# Shaping a nanobody against the UPF0102 protein PTH_1707

The site on PTH_1707, a UPF0102 protein from Pelotomaculum thermopropionicum, poses a problem of mixed chemistry. Arginines share a helical surface with leucine and tryptophan, next to a strand that offers backbone hydrogen bonds, so a binder meets charged and nonpolar groups side by side. All structures and binding effects described here are computed, not measured.

Target sequence: MADARKLLGRMGEEAAARYLEKKGCRILSRNHCCRLGELDLVVSDGDVLVFVEVRARTGEEYGLAQESITGRKKSRLRLLAWQYLKEKGKTGSMCRFDVIAVLFDREGRVKRLEHFENAF

Starting nanobody: EVQLVESGGGVVQPGGSLRLSCAASGFTLSSYDMYWYRQAAGIERELIASITSDGSTEYVDSVKGRFTISRDNSENTMYLQMNSLRAEDTGLYYCATIMWRPGRLLEVWGQGTLVTVSS

Folding the sequences together gives this model.
Amino acid sequence: MADARKLLGRMGEEAAARYLEKKGCRILSRNHCCRLGELDLVVSDGDVLVFVEVRARTGEEYGLAQESITGRKKSRLRLLAWQYLKEKGKTGSMCRFDVIAVLFDREGRVKRLEHFENAF
Amino acid sequence: EVQLVESGGGVVQPGGSLRLSCAASGFTLSSYDMYWYRQAAGIERELIASITSDGSTEYVDSVKGRFTISRDNSENTMYLQMNSLRAEDTGLYYCATIMWRPGRLLEVWGQGTLVTVSS
Repeated sequence: MADARKLLGRMGEEAAARYLEKKGCRILSRNHCCRLGELDLVVSDGDVLVFVEVRARTGEEYGLAQESITGRKKSRLRLLAWQYLKEKGKTGSMCRFDVIAVLFDREGRVKRLEHFENAF
Repeated sequence: EVQLVESGGGVVQPGGSLRLSCAASGFTLSSYDMYWYRQAAGIERELIASITSDGSTEYVDSVKGRFTISRDNSENTMYLQMNSLRAEDTGLYYCATIMWRPGRLLEVWGQGTLVTVSS
């Protein structure tokens, strides 16, 4: 049960990474962990650093576009992003936060992927 | 114009208590996650407590059960109640937040308030 959720998360992250690479982004980090939590993906889109939260689901094709992130989660992601920027010496960089939602079928194939730029 | 100011530091005996304050100006404190950090001599600042905009709190293990973070929205002020103080709690205490500005993140810090626990 727990392993299936972990696998789904890894599948979503891989699908998101491949999608972003095809759009011309460079993957800078996957699952950047620190004391405060984890950033799913950090990519560069030209000179802009993009912090990407990935959400993976199975089942119904509907509902992907309507998901929101709580204020608590947004604040956590901003703190993690700031720590990343400090570690990399990039505190003056332009950045944004994106959400990628991935819907998988039962066979693990991507049914739908939605990319919400500047999600927050 | 955005500012955080800590106060309430001082000298206290082991086992004693202090209450630190962090007054915010130029923004509404309750709209942001707020953080307390401390810095002992020769060590980098460490996050010790946080309170989210919706009021949830988190603590590092070394202060759990002894420190309580809270806020008073009418005073636009966050607090850190420190009980059962130990020598290792000595250090400079800072409040902080991370603000979003168009296209950039900005870190806001107070100046720090010194806590000395000595026997």

Numbering is sequential along each chain and follows no antibody scheme. In the starting model, the binder's CDR3 sets I98, W100, L105 and E107 against a patch that includes target R78, W82, C95 and F97, while binder G103 pairs with the backbone of target C95. CDR1 and CDR2 meet target R72, S75, R76 and L79. This design is the first lead, and mutations carry forward only where stated.

## 1. E107Y

The E107Y variant is predicted to bind more loosely than the current lead. Binder E107 lies against target W82 and hydrogen-bonds to it. A rigid ring may fit poorly there, but the variant has no reliable pose to confirm this.

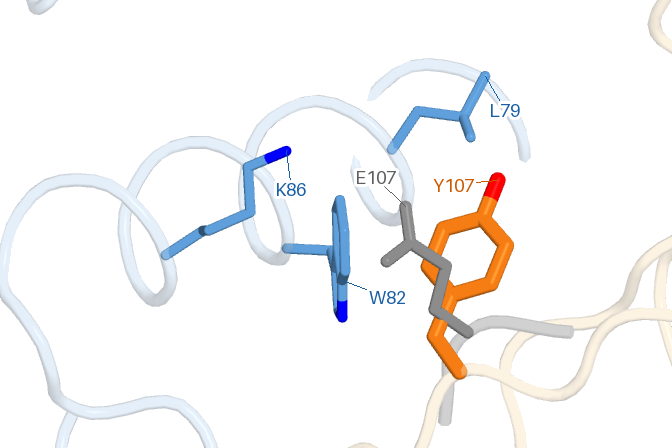
E107Y near target L79, W82 and K86, with the old side chain gray, the new one orange and target residues blue. Here and below, any dashes link polar atoms that lie close in one sampled model; the text goes by what most predictions agree on, which may be fewer bonds.

## 2. D33N, E58T

The binder is changed by D33N and E58T, and predicted binding is impaired. In CDR1, D33 hydrogen-bonds to target S75; in CDR2, E58 forms salt bridges with target R72 and R76. Removing both acids plausibly reduces attraction to this basic helix, although the new contacts are uncertain.

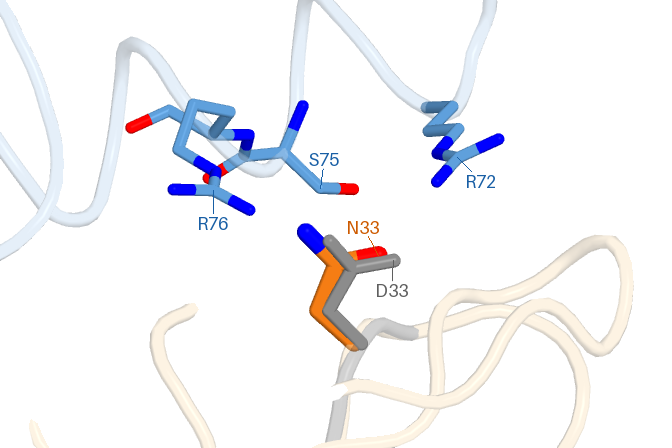
D33N, laid onto the earlier pose, near target R72, S75 and R76.

## 3. D33Q, T52D, E107W

With D33Q, T52D and E107W, computed engagement of the target wanes. Partners of target S75 and W82 are replaced, along with a CDR2 threonine that grazes target R72. No dependable pose emerges, and the cause is unresolved.

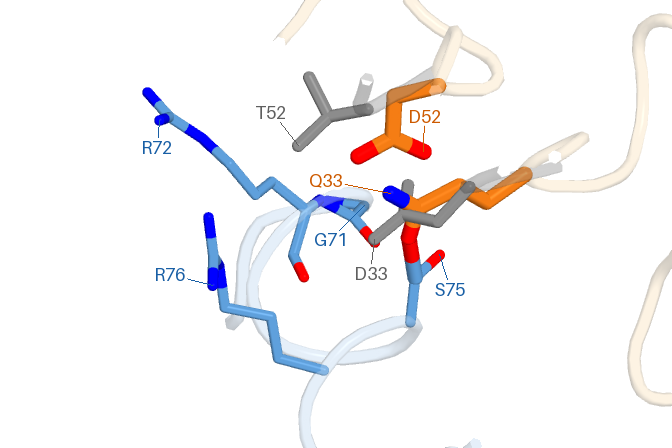
D33Q and T52D near target G71, R72, S75 and R76.

## 4. Y35W

If Y35W is applied, binding is expected to stay about flat. The CDR1 tyrosine rests on target L79, which the larger tryptophan only brushes, so the extra aromatic surface adds no evident packing.

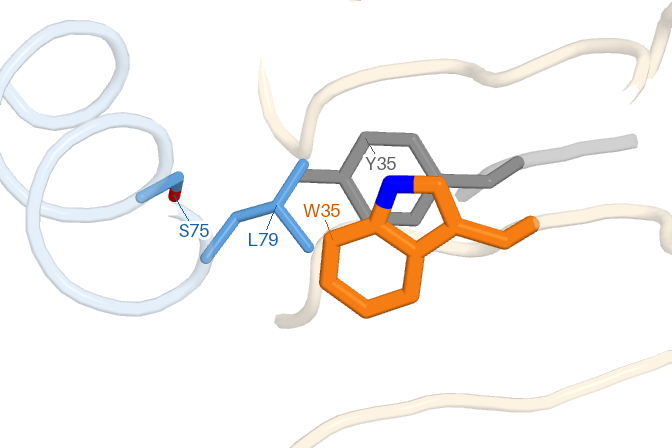
Y35W beside target S75 and L79.

## 5. W100N, L106I

Once W100N and L106I are made, the modelled interaction is roughly preserved. Binder W100 covers target R78, C95, R96 and F97, whereas asparagine only skims target R78, F97 and F120. Binder I106 gains a faint contact with target W82, and binder L105 reaches target L85. Either these compensate or the tryptophan contributes less than its size suggests.

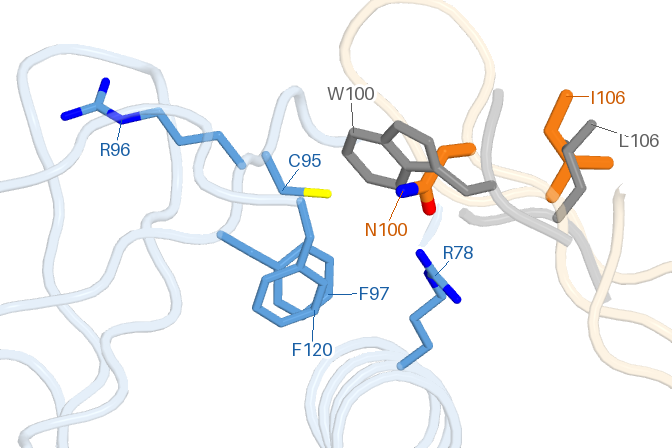
W100N and L106I with target R78, C95, R96, F97 and F120.

## 6. D33M, I98L, L105W

The D33M, I98L, L105W variant is predicted to be looser than the current lead. Binder L105 nestles among target R78, A81, W82, C95 and F97, where tryptophan may be too large. Methionine also removes the carboxylate that bonds to target S75. Without a trustworthy pose, both explanations are tentative.

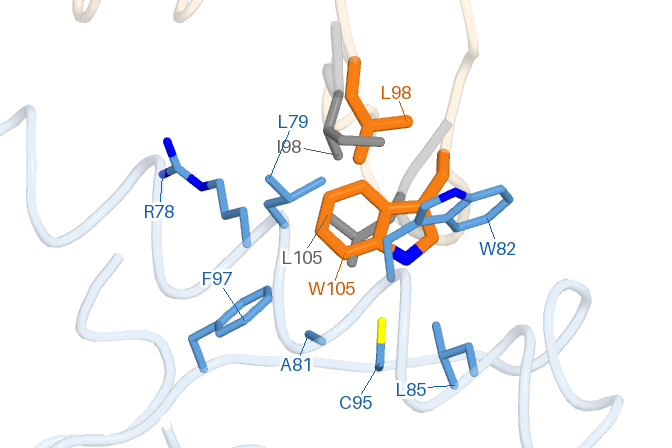
L105W and I98L among target R78, L79, A81, W82, C95 and F97.

## 7. D33S

The binder is changed by D33S alone, and the predicted result is weaker binding. The aspartate bonds to target S75 amid arginines, so its charge may help in this background. The serine variant cannot be placed reliably.

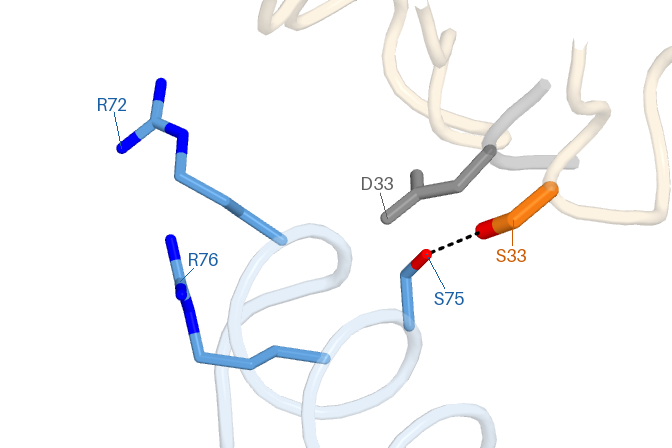
D33S near target R72, S75 and R76.

## 8. I98L, W100F

With I98L and W100F, predicted engagement intensifies greatly, and the variant becomes the current lead. Leucine retains the contacts with target R78, L79 and W82, while the smaller phenylalanine concentrates on target C95 and F97. Binder D33 gains a salt bridge to target R78 and binder T52 meets target G71, though binder L105 loses target F97. The pair may seat CDR3 more comfortably, but neither mutation is isolated.

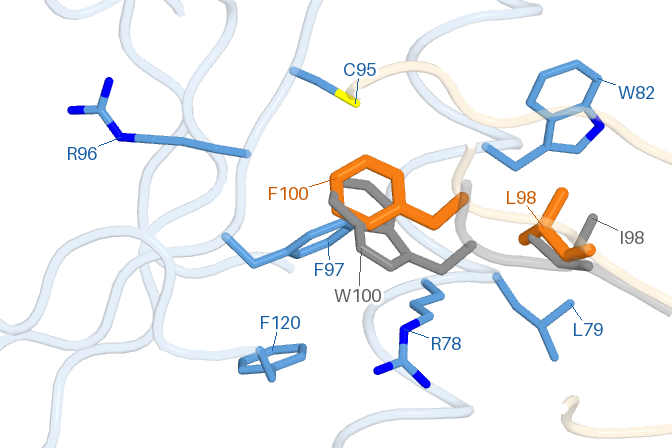
W100F and I98L with target R78, L79, W82, C95 and F97.

## 9. T52S, L98W, P102M

If T52S, L98W and P102M are applied, binding is expected to drop sharply. Binder T52 contacts target G71, binder P102 grazes target M94, and binder L98 fits against the helix. Crowding by tryptophan is a plausible cause, although no reliable pose supports it.

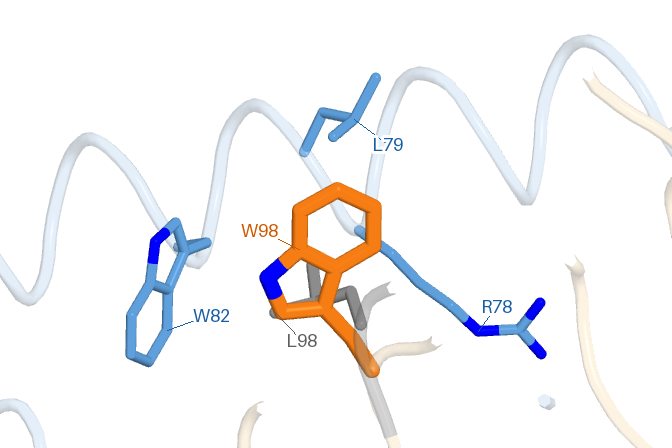
L98W against target R78, L79 and W82.

## 10. T52H, S56E

Once T52H and S56E are made in CDR2, the modelled interaction is undermined. Histidine gives up packing with target G71 and only brushes target S75. Glutamate, like the serine before it, scarcely reaches target R72, so its charge yields no salt bridge.

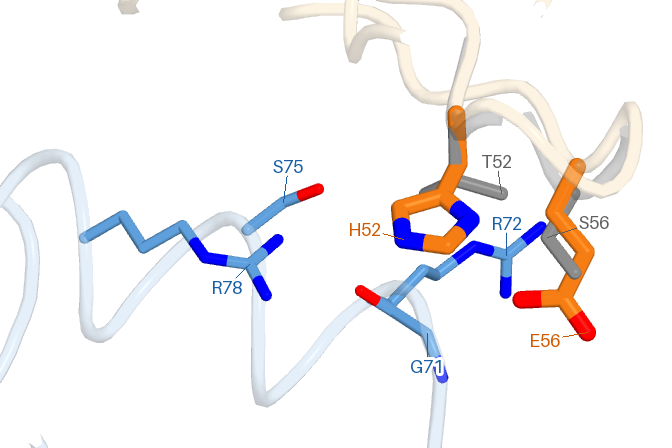
T52H and S56E near target G71, R72, S75 and R78.

## 11. L29I, L98I, L106I

The L29I, L98I, L106I variant is predicted to be far looser than the current lead. Binder I98 keeps target L79 and W82 but loses R78. Position 106 loses a marginal contact, and position 29 has no steady one either way. Branching close to the backbone may suit position 98 poorly, but the other mutations could also disturb the loops.

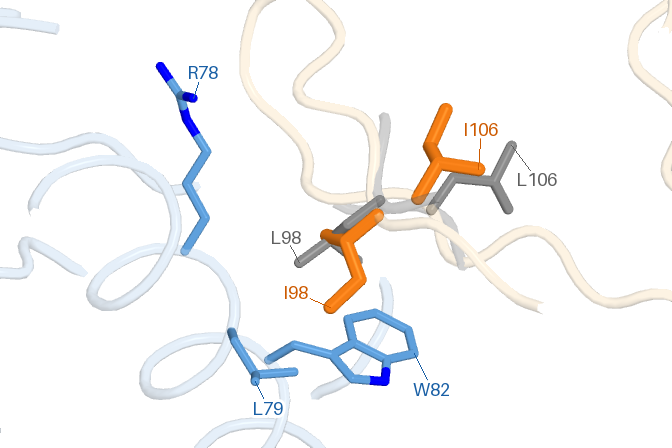
L98I and L106I with target R78, L79 and W82.

## 12. T52S, L105I

The binder is changed by T52S and L105I, and a large predicted impairment follows. Serine preserves the contact with target G71, while isoleucine keeps target W82 and C95 but loses A81. This suggests that shape matters at position 105, although serine may share responsibility.

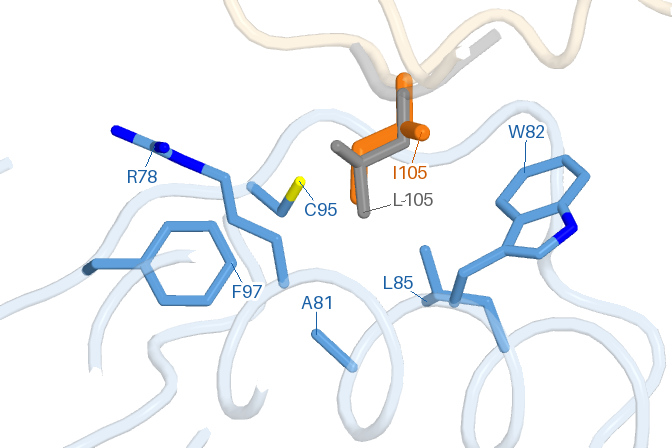
L105I among target A81, W82, C95 and F97.

## 13. E107M

With E107M, computed engagement intensifies, and the mutation joins the current lead. Methionine forgoes the hydrogen bond to target W82 but still lies against it, now accompanied by binder framework residue W109. Binder L105 regains target F97, and binder D33 trades its bridge to target R78 for a bond to target S75. Binder Y35 and T52 lose target S75 and G71, respectively. Flexible, nonpolar cover for the indole appears to outweigh the losses.

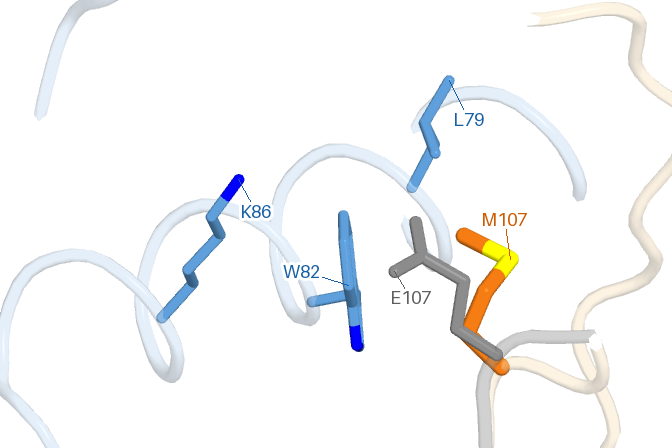
E107M beside target L79, W82 and K86.

## 14. D33E, Y35R, L105N

If D33E, Y35R and L105N are applied, binding is expected to fall steeply. The partner of target S75 lengthens, that of target L79 becomes a cation near a basic helix, and an amide replaces leucine in a largely nonpolar pocket. Any of these could hurt, and the variant's pose is uncertain.

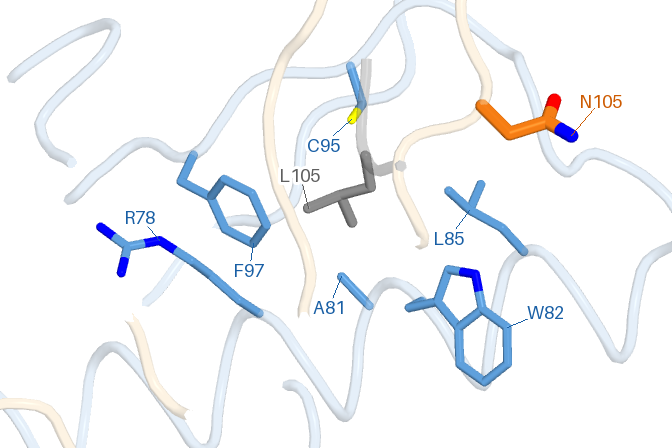
L105N, laid onto the earlier pose, among target A81, W82, L85, C95 and F97.

## 15. M107D

Once M107D is made, the predicted interaction weakens. Aspartate still contacts target W82, but binder W109 no longer does. Restored polar contacts with target R78 and S75 do not make up the difference, consistent with a preference for nonpolar cover on the indole.

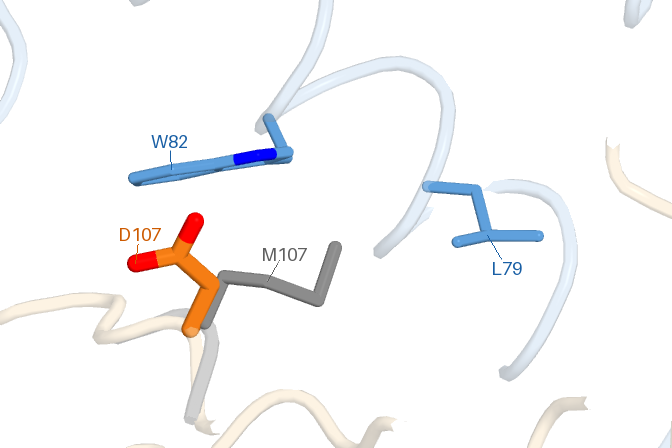
M107D beside target L79 and W82.

## 16. P102G, G103D, L105I

The P102G, G103D, L105I variant is modelled as looser than the current lead. Binder D103 keeps the backbone bond to target C95 and adds contact with target M94, but isoleucine loses target A81, W82 and L85. Poorer pocket filling may be responsible, as may added loop flexibility from glycine.

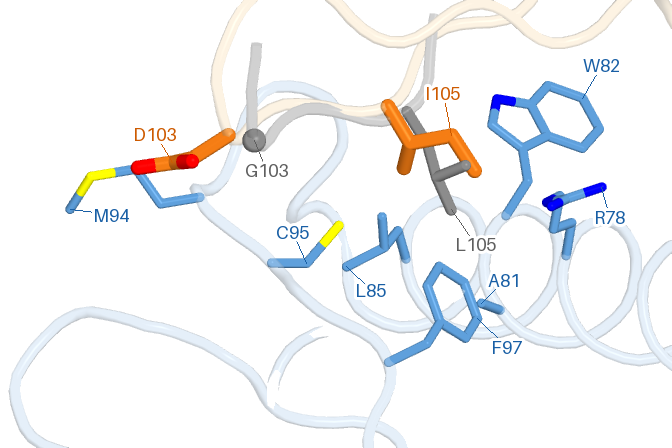
L105I and G103D with target A81, W82, L85, M94, C95 and F97.

## 17. D33S, T57K, M99F

The binder is changed by D33S, T57K and M99F, and predicted binding is enhanced, so all three enter the current lead. Serine keeps the hydrogen bond to target S75, and binder F100 gains target R78. Positions 57 and 99 make no steady target contact before or after, so any effect of theirs is probably indirect. D33S alone is unfavorable in trial 7, which suggests that context matters.

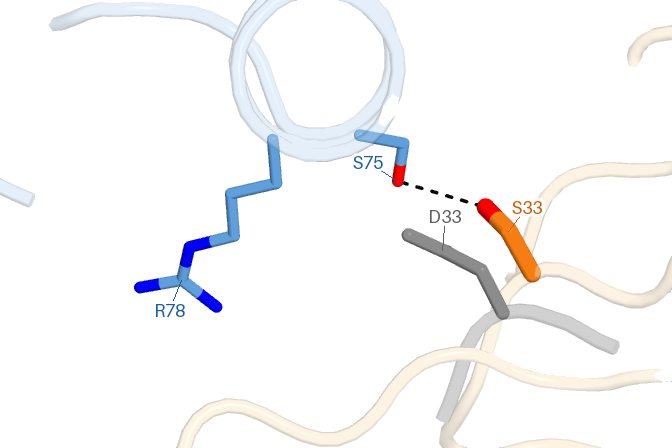
D33S near target S75 and R78.

## 18. E58Y, F100L, G103R

With E58Y, F100L and G103R, modelled engagement wanes drastically, and the pose shifts. The salt bridge to target R76 and the backbone bond to target C95 disappear, and binder L100 lands on target T58, F104 and R106. Altering several anchors together probably dislodges the binder.

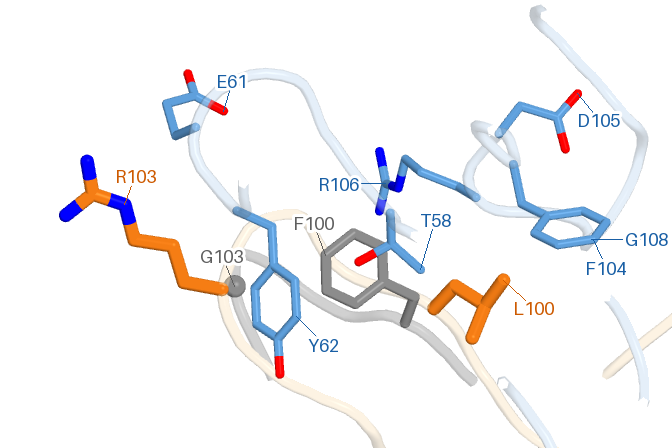
F100L and G103R, with the old binder laid onto the new pose, near target T58, F104 and R106.

## 19. S33G, Y35Q

If S33G and Y35Q are applied, binding is expected to go down. Glycine loses the hydrogen bond to target S75. Glutamine still meets target L79 but offers less nonpolar surface than tyrosine, so either mutation may contribute.

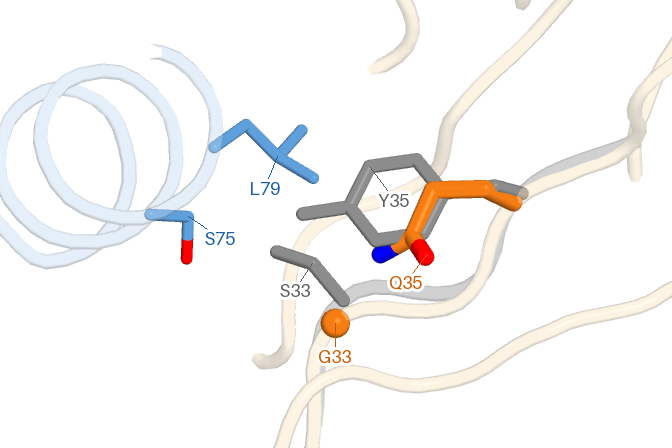
Y35Q and S33G beside target S75 and L79.

## What the target wants from a binder

The best design comes from trial 17 and carries D33S, T57K, I98L, M99F, W100F and E107M. It is predicted to bind far better than the start, with a confidently modelled interface.

Final sequence: EVQLVESGGGVVQPGGSLRLSCAASGFTLSSYSMYWYRQAAGIERELIASITSDGSKEYVDSVKGRFTISRDNSENTMYLQMNSLRAEDTGLYYCATLFFRPGRLLMVWGQGTLVTVSS

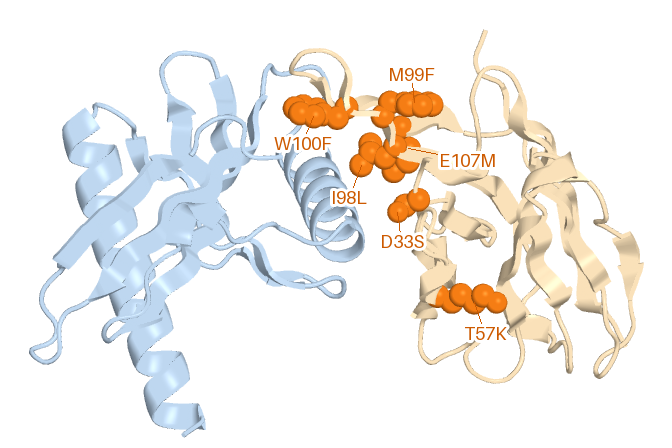
The final complex, with the target pale blue, the binder pale orange and side chains that differ from the start as orange spheres.

The predictions favor moderately sized nonpolar side chains in CDR3: L98 against target R78 and W82, F100 against target R78, C95 and F97, and L105 between the target's helix and strand. Binder M107 and W109 cover target W82, while binder G103 and R104 bond to the backbone of target C95 and G92.

Around this core, the favored design has hydrogen-bonding serines at 33 and 56 for target S75 and R72, and an acid at 58 for target R76. Binder Y35 rests on target L79, and framework L47 on target L36.

The predictions disfavor tyrosine or aspartate at binder position 107. With less certainty, because the mutations come in groups, they also argue against isoleucine or tryptophan at 98, replacing L105, and removing the acid at 58.